# Minibinder design against an Erythrobacteraceae oxygenase domain protein

The binder covers a largely helical surface, rich in aromatic and aliphatic side chains and dotted with serine and threonine hydroxyls. It belongs to the ER-bound oxygenase mpaB/mpaB'/Rubber oxygenase catalytic domain-containing protein from Erythrobacteraceae.

Target sequence: MRKAADRATDALVDTIAIEMCPAASVADRAVVCHYVRETVEVMPDYLRVGFRWLAVLFDWWSVPLRGTRFHRLDHPGRQAQVAAWRESRVGFRRSMIAFYTTFTAFGLYSQVQDDGDVETDKVAA

Starting binder, 90 residues: DNFSDNLKNIAIFNLNIKFFEIAYLVKQLKKNKKHRKLRKKIMKKVDETVEEMEEADDDLSPEEIEEYLDELLDAIADIIVNALEKKKKR

A model of the two together, with the target as the first chain:
Amino acid sequence: MRKAADRATDALVDTIAIEMCPAASVADRAVVCHYVRETVEVMPDYLRVGFRWLAVLFDWWSVPLRGTRFHRLDHPGRQAQVAAWRESRVGFRRSMIAFYTTFTAFGLYSQVQDDGDVETDKVAA
Amino acid sequence: DNFSDNLKNIAIFNLNIKFFEIAYLVKQLKKNKKHRKLRKKIMKKVDETVEEMEEADDDLSPEEIEEYLDELLDAIADIIVNALEKKKKR
């Protein structure tokens, strides 16, 4: 379940990250995916298990609607499902998307500043 | 019964997502000094919301608490997205 949840989470975060920052590289988005997964991992056990279950549910939700799992959809298909859950009448679906939206945005924001810090090779002792 | 208990558990789960989101983000902002301007804006909204809740009636319902948290989380998300947009224009 954890590996399946991580795969679904990465696809979800990547979808939101592309929407927010289309110019972000694949490497930049991978860093954001890792950050967001770590955010789930530090949750109290109750929330962490629930979020993992929700991620798997979200991944499979596209099967009856689009014939394949979310992480296998192209970007327009992924955007459609994210939008549907973002506007859902079911509270936990909206809350899940809002959580990932906020932390993806923060991860992207942090990434831009950290890029400036990371390029410097050691110059002096 | 089991169905009604599951609905209550889902509602509690949903509320706890919101509390965790706020608490963890605040922790991250206080820990990372690189984001001082963003931290100040977000902490201002957090403090304003806490003040509003303390000034409200003593018996806030779970639904009223959720409304305060939703408004706060929406404001926080907007602040972060706006900060991200400003960075992209540099």

The binder's first helix runs from target Y46, F51 and F92 across F99 and F103 to F106. A loop and the second helix meet target F106 and Y109, while the third helix reaches target A105, L108 and C21.

All structures here are computed, and each outcome reflects a model's assessment of the interface, not a measurement. Every step mutates the template, meaning the best design so far.

## 1. N16→D + A77→I

The N16→D + A77→I variant is a better predicted binder than the starting design. In the first helix, binder N16 rests against target Y46 and L47, whereas D16 concentrates on Y46 and hydrogen-bonds to it. In the third helix, binder A77 hardly reaches target T102, but the larger I77 packs against both T101 and T102. Either the new bond or the fuller packing could account for the gain, and both mutations enter the template.

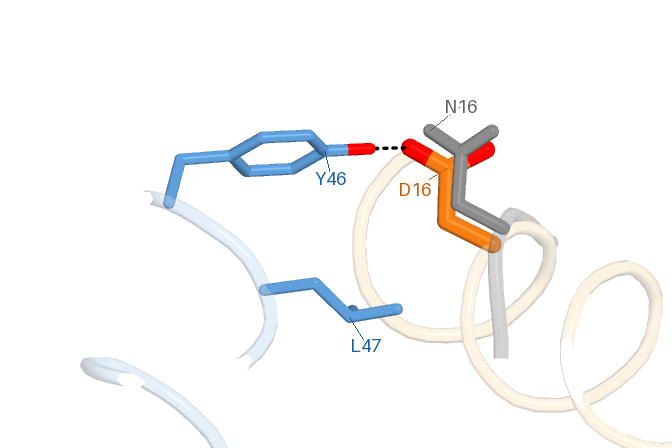
Binder N16→D, with the old side chain gray, the new one orange and target Y46 and L47 blue. Only one of the repeated predictions is pictured each time, with dashes for its possible hydrogen bonds; the description keeps to bonds found in a majority of the models.

## 2. K18→Y + Q28→A

Together, K18→Y + Q28→A are predicted to weaken binding. Binder K18 hydrogen-bonds to target S95, which the tyrosine only leans on. Binder Q28 bonds to target Y35 in the template, while alanine, with no polar side chain, touches F106 instead. Losing two hydrogen bonds along the first helix is a plausible cost, and the template stays.

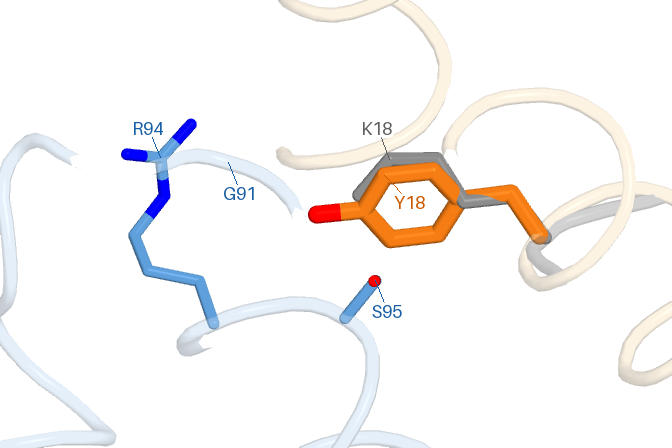
Binder K18→Y beside target G91, R94 and S95.

## 3. K18→Y + Y24→H

The pairing K18→Y + Y24→H is computed to be unfavorable. Binder Y18 again gives up the bond to target S95, and the smaller ring of binder H24 keeps target T39 and F103 but loses V42. Binder E21 also lets go of target T102, so the penalty may be spread over several positions.

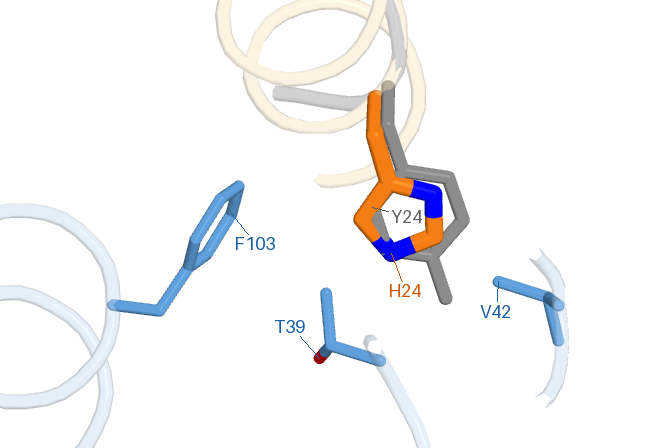
Binder Y24→H among target T39, V42 and F103.

## 4. N14→T + Q28→A

With N14→T + Q28→A, the design is predicted to bind more weakly. Binder N14 sits against target G91 and F92 and bonds to S95, but T14 only grazes them. Binder A28 again forfeits the bond to target Y35. Two setbacks sharing this alanine suggest that the glutamine is useful, though neither isolates it.

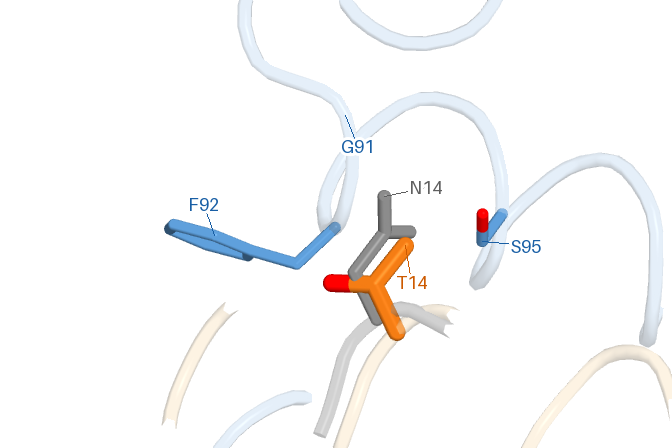
Binder N14→T next to target G91, F92 and S95.

## 5. E21→R + K88→M

E21→R + K88→M yields a poorer predicted binder. Like the glutamate, binder R21 bonds to target T102 and touches F99 and F103, although some packing shifts from T102 to A98. Near the binder's C-terminus, M88 stays on target C21 but cannot make lysine's bond to the M20 backbone. Binder I10 and F13 both leave target F92, which may matter more than these local changes.

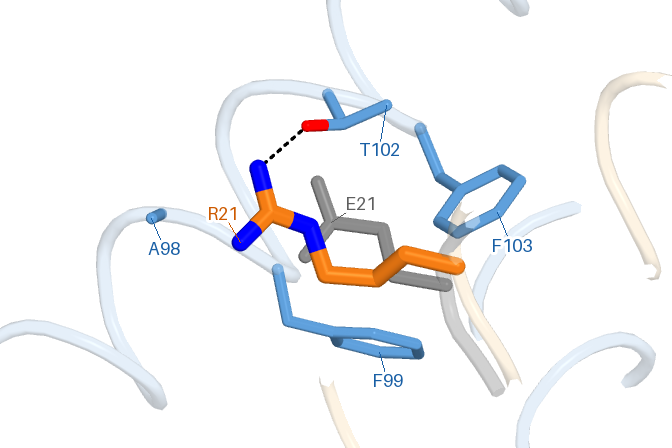
Binder E21→R with target A98, F99, T102 and F103.

## 6. K18→Y + E21→T

The combination K18→Y + E21→T is predicted to be neutral. Binder Y18 loses the hydrogen bond to target S95, and binder T21 loses the one to target T102 while still packing against F99, T102 and F103. Neither bond appears essential, although opposing effects could be cancelling. The template is unchanged.

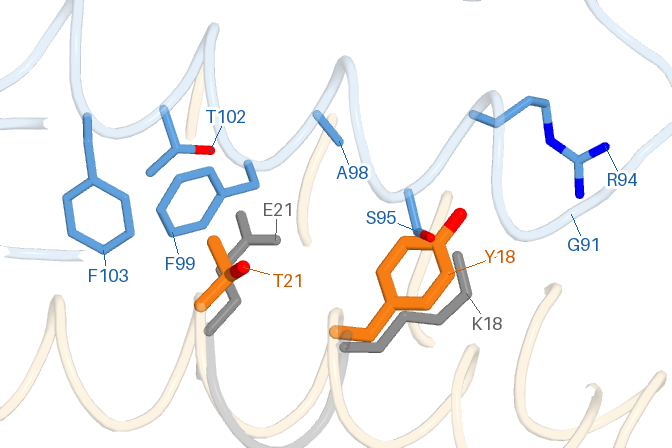
Binder E21→T and K18→Y along target S95, F99, T102 and F103.

## 7. D16→E + L84→E

D16→E + L84→E is predicted to be strongly deleterious. In the template, binder D16 bonds to target Y46 and binder L84 lies against target L108. The variant cannot be placed reliably, so its contacts are unknown. A carboxylate facing a leucine is a likely liability, but the longer side chain at binder position 16 may contribute.

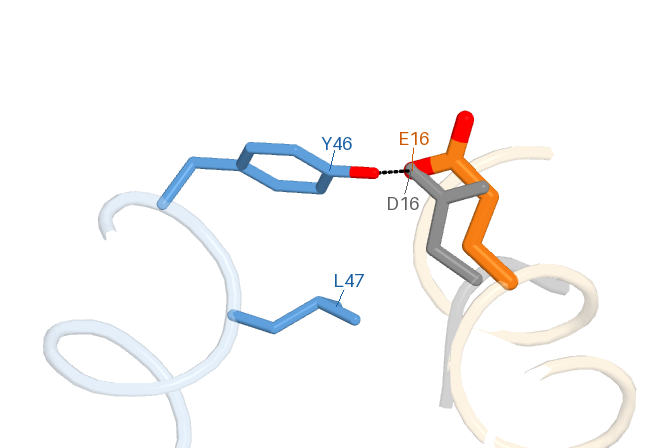
Binder D16→E near target Y46 and L47.

## 8. D16→S + D70→N

Introducing D16→S + D70→N is predicted to weaken binding. Binder S16 touches target Y46 and L47 without aspartate's hydrogen bond. In the third helix, binder D70 just brushes target R94, and N70 makes no lasting contact. The salt bridge from binder E66 to target R94 also disappears, so polar losses at two sites may be responsible.

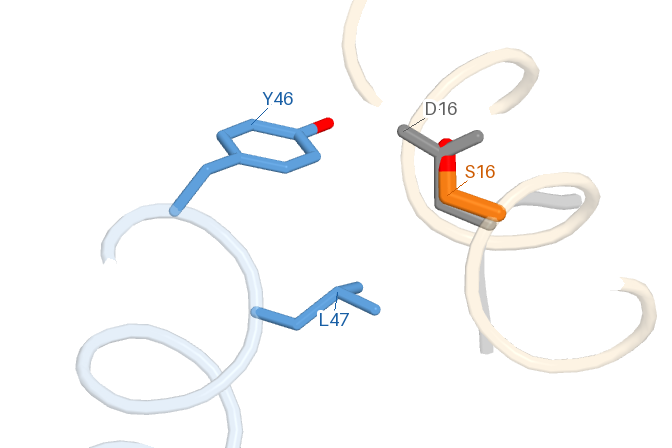
Binder D16→S beside target Y46 and L47.

## 9. I17→A + Y24→E

The I17→A + Y24→E variant is a far poorer predicted binder, and its position on the target is uncertain. In the template, binder I17 meets target F51 and S95, and binder Y24 meets target T39, V42 and F103. Shortening one and charging the other presumably strips much of the nonpolar packing from the first helix.

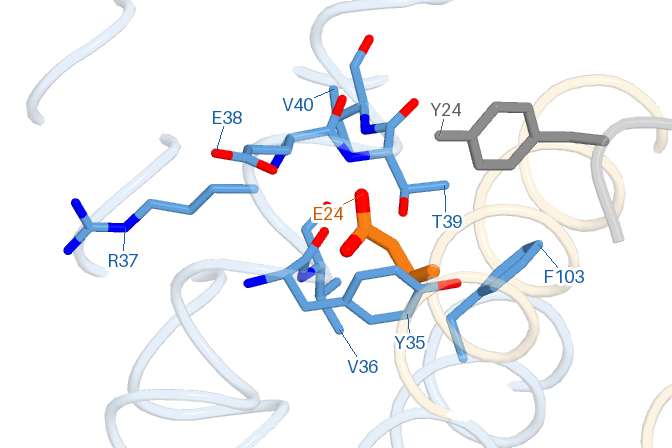
Binder Y24→E, overlaid on the template's pose, near target Y35, T39 and F103.

## 10. I17→A + L38→F

I17→A + L38→F is computed to be highly unfavorable, again with no dependable model of the complex. Alanine at binder position 17 would probably leave a gap beside target F51. In the second helix, binder L38 fits against target F106 and Y109, where a rigid ring may be too bulky. Either mutation could dominate.

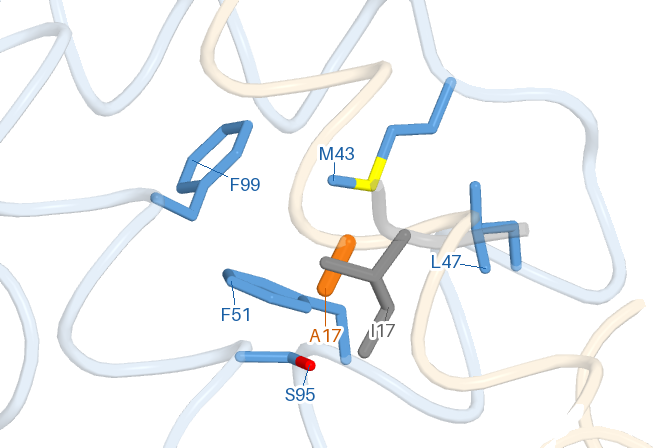
Binder I17→A, overlaid on the template's pose, with target L47, F51, S95 and F99.

## 11. L29→F + L38→F

With L29→F + L38→F, the design is predicted to bind much more weakly. Binder F29 keeps leucine's contact with target F106, but binder F38 retains only target Y109, and binder H35 also loses target F106. Two added rings may crowd this aromatic patch, though the contact changes are modest for so large a drop.

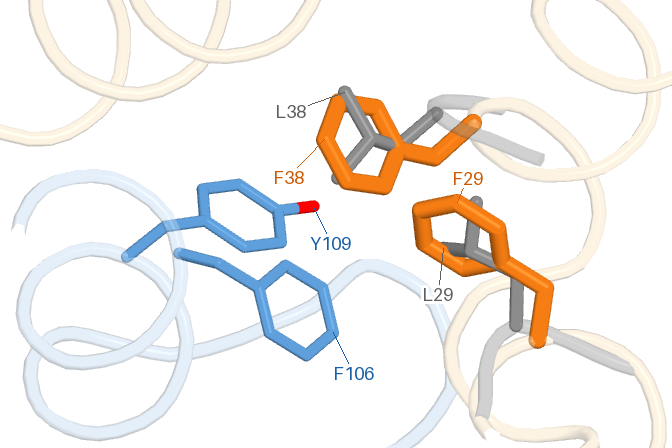
Binder L38→F and L29→F around target F106 and Y109.

## 12. I17→L + F20→I

I17→L + F20→I is predicted to weaken binding sharply. Binder L17 keeps isoleucine's partners, target F51 and S95. Binder F20, however, spans target V42, M43, P44, L47 and F99, of which I20 reaches only M43 and L47. The contacts point to the missing ring as the larger cost, suggesting that this site needs breadth as well as hydrophobicity.

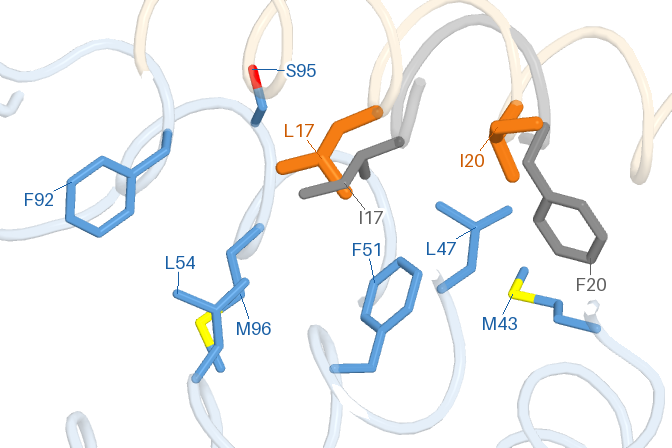
Binder F20→I and I17→L against target M43, L47, F51 and S95.

## 13. I17→V + I80→L

The pair I17→V + I80→L is predicted to be deleterious. One carbon shorter than isoleucine, binder V17 holds target F51 but loses S95, and nearby binder I10 and F13 leave target F92. Binder L80 adds target T102 to its existing partners, A105 and F106. That addition apparently does not offset a looser first helix.

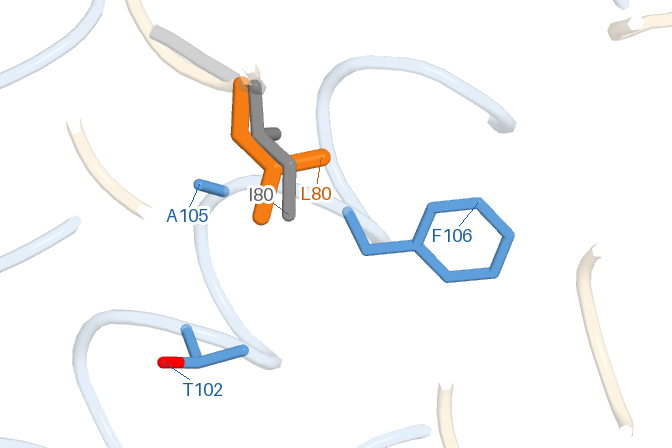
Binder I80→L facing target T102, A105 and F106.

## 14. H35→Y + I77→T

H35→Y + I77→T makes a poorer predicted binder. In the binder's loop, the new tyrosine keeps target F106 and Y109 and the bond to S110, though it packs less against that serine. Binder T77 trades packing on target T101 and T102 for a hydrogen bond to T102, which may be worth less than isoleucine's bulk.

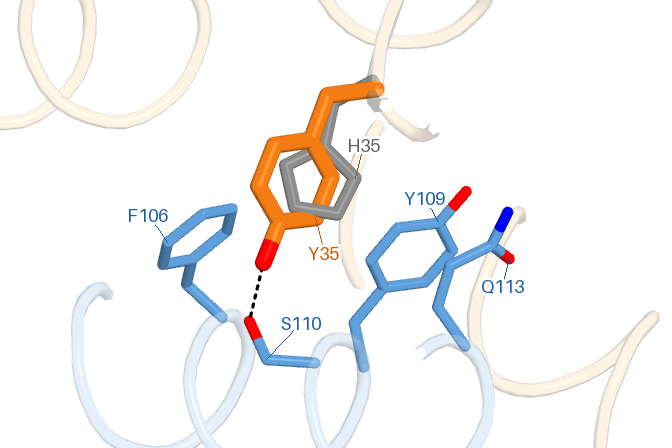
Binder H35→Y with target F106, Y109, S110 and Q113.

## 15. L38→E + I77→T

Combining L38→E + I77→T is computed to be very unfavorable. Binder E38 gains a hydrogen bond to target Y109 but abandons F106, and binder T77 repeats its exchange at target T102. The steeper fall than in step 14 suggests that a charge is a poor substitute for leucine beside these rings.

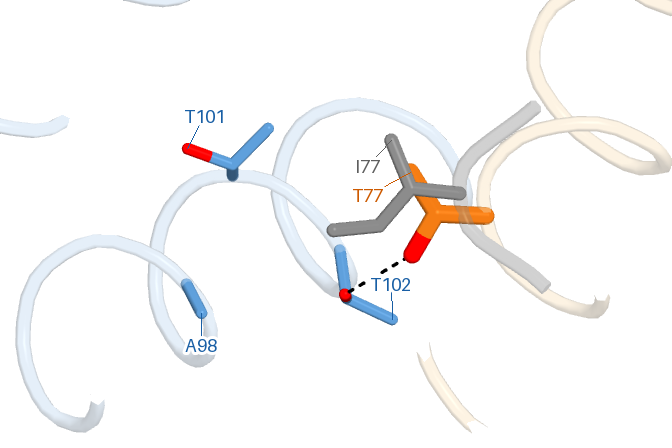
Binder I77→T near target A98, T101 and T102.

## 16. E21→T + K88→L

E21→T + K88→L is predicted to strengthen binding. Binder T21 rests on target T102 and F103, giving up glutamate's hydrogen bond and its contact with F99. Binder L88 loses the bond to the target M20 backbone but now spans C21 and V112, a nonpolar pair suited to leucine. Since E21→T belongs to a neutral pair in step 6, the leucine is the likelier contributor, though it is never tested alone. Both mutations join the template.

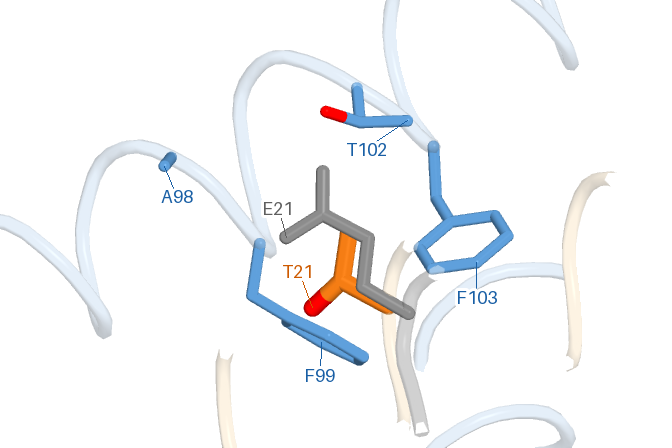
Binder E21→T beside target A98, F99, T102 and F103.

## 17. N14→Y + K34→Y

Against the new template, N14→Y + K34→Y is predicted to be severely deleterious. Binder Y14 still touches target G91 and F92, but loses asparagine's bond to the F92 backbone and holds S95 through a backbone bond. Binder I10 and F13 slip off target F92, perhaps displaced by the large ring. In the loop, binder K34 scarcely reaches target E119 and Y34 finds no stable partner, so position 14 is the likelier cause.

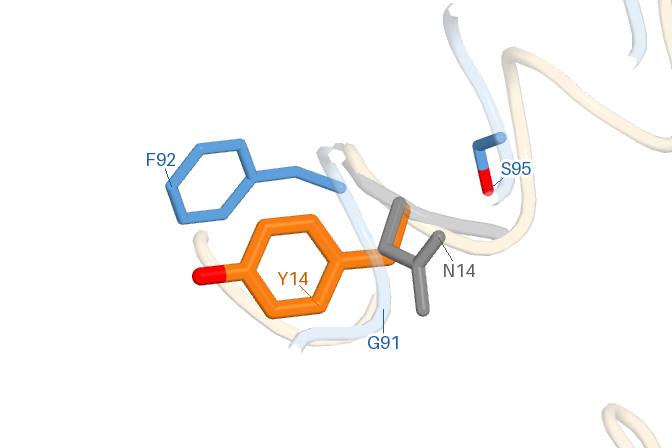
Binder N14→Y at target G91, F92 and S95.

## 18. T21→R + I77→V

The T21→R + I77→V variant is predicted to bind far more weakly. Binder R21 adds target A98 and F99 and a bond to T102, while the shorter binder V77 loses target T101. As in step 5, arginine coincides with binder F13 leaving target F92 and binder N14 leaving target G91. Its length may unsettle the first helix despite the added contacts.

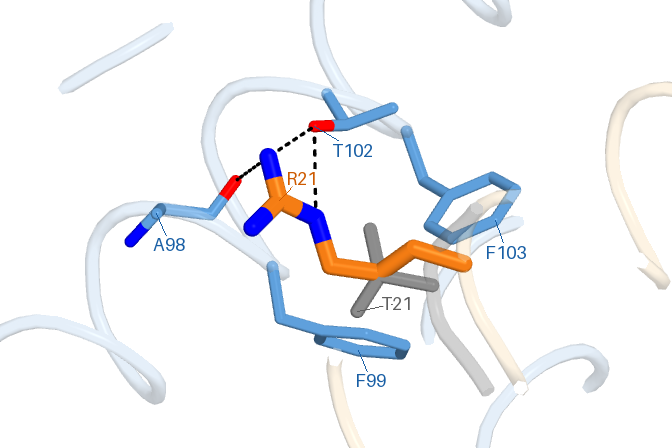
Binder T21→R among target A98, F99, T102 and F103.

## 19. N14→T + Y24→H

N14→T + Y24→H is predicted to be neutral. Unlike in step 4, binder T14 stays packed on target G91 and F92, and it keeps the bond to the F92 backbone. Binder H24 retains target F103 but loses T39 and V42. New contacts from binder V81 and L84 to target M20 may compensate. Neither mutation is carried forward.

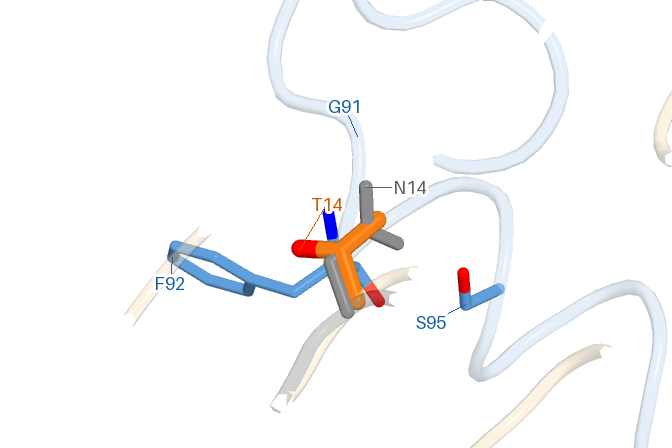
Binder N14→T alongside target G91, F92 and S95.

## The resulting design and what the target wants

The best design is the template from step 16, carrying N16→D + E21→T + A77→I + K88→L. It is a far better predicted binder than the start, with a confidently modelled interface.

Final sequence: DNFSDNLKNIAIFNLDIKFFTIAYLVKQLKKNKKHRKLRKKIMKKVDETVEEMEEADDDLSPEEIEEYLDELLDAIIDIIVNALEKKLKR

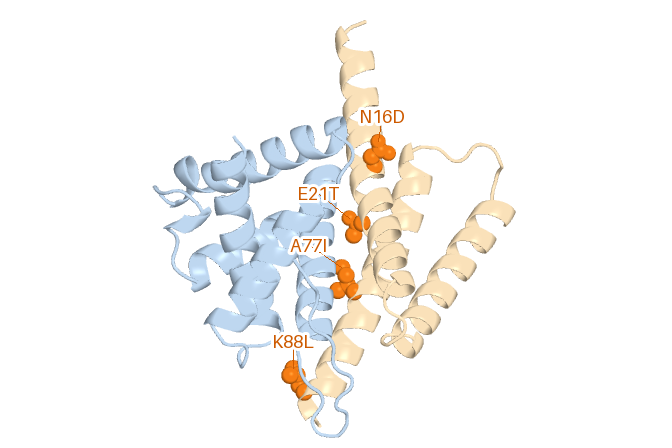
The whole final complex, with the target pale blue, the binder pale orange and side chains that differ from the start as orange spheres.

Because the mutations come in pairs, preferences at single positions remain inferences. The predictions favor a closely fitted nonpolar face on the first helix: binder F13 and I17 against target F51, and the broad ring of binder F20 across target M43, L47 and F99. Elsewhere they favor aliphatic side chains, with binder L29 and L38 on target F106, I77 on target T101 and T102, L84 on target L108, and L88 on target C21 and V112.

Around this core, the predictions favor a compact polar residue at binder position 14, D16 bonding to target Y46, Q28 bonding to target Y35, and acidic residues near target R94. Threonine suffices at binder position 21, and histidine can replace binder Y24 in one combination. They disfavor shrinking binder positions 17, 20 or 77, placing acids at 24, 38 or 84, adding large rings at 14 or 38, and putting arginine at 21. On this surface, a new hydrogen bond is not expected to make up for lost nonpolar packing in the core.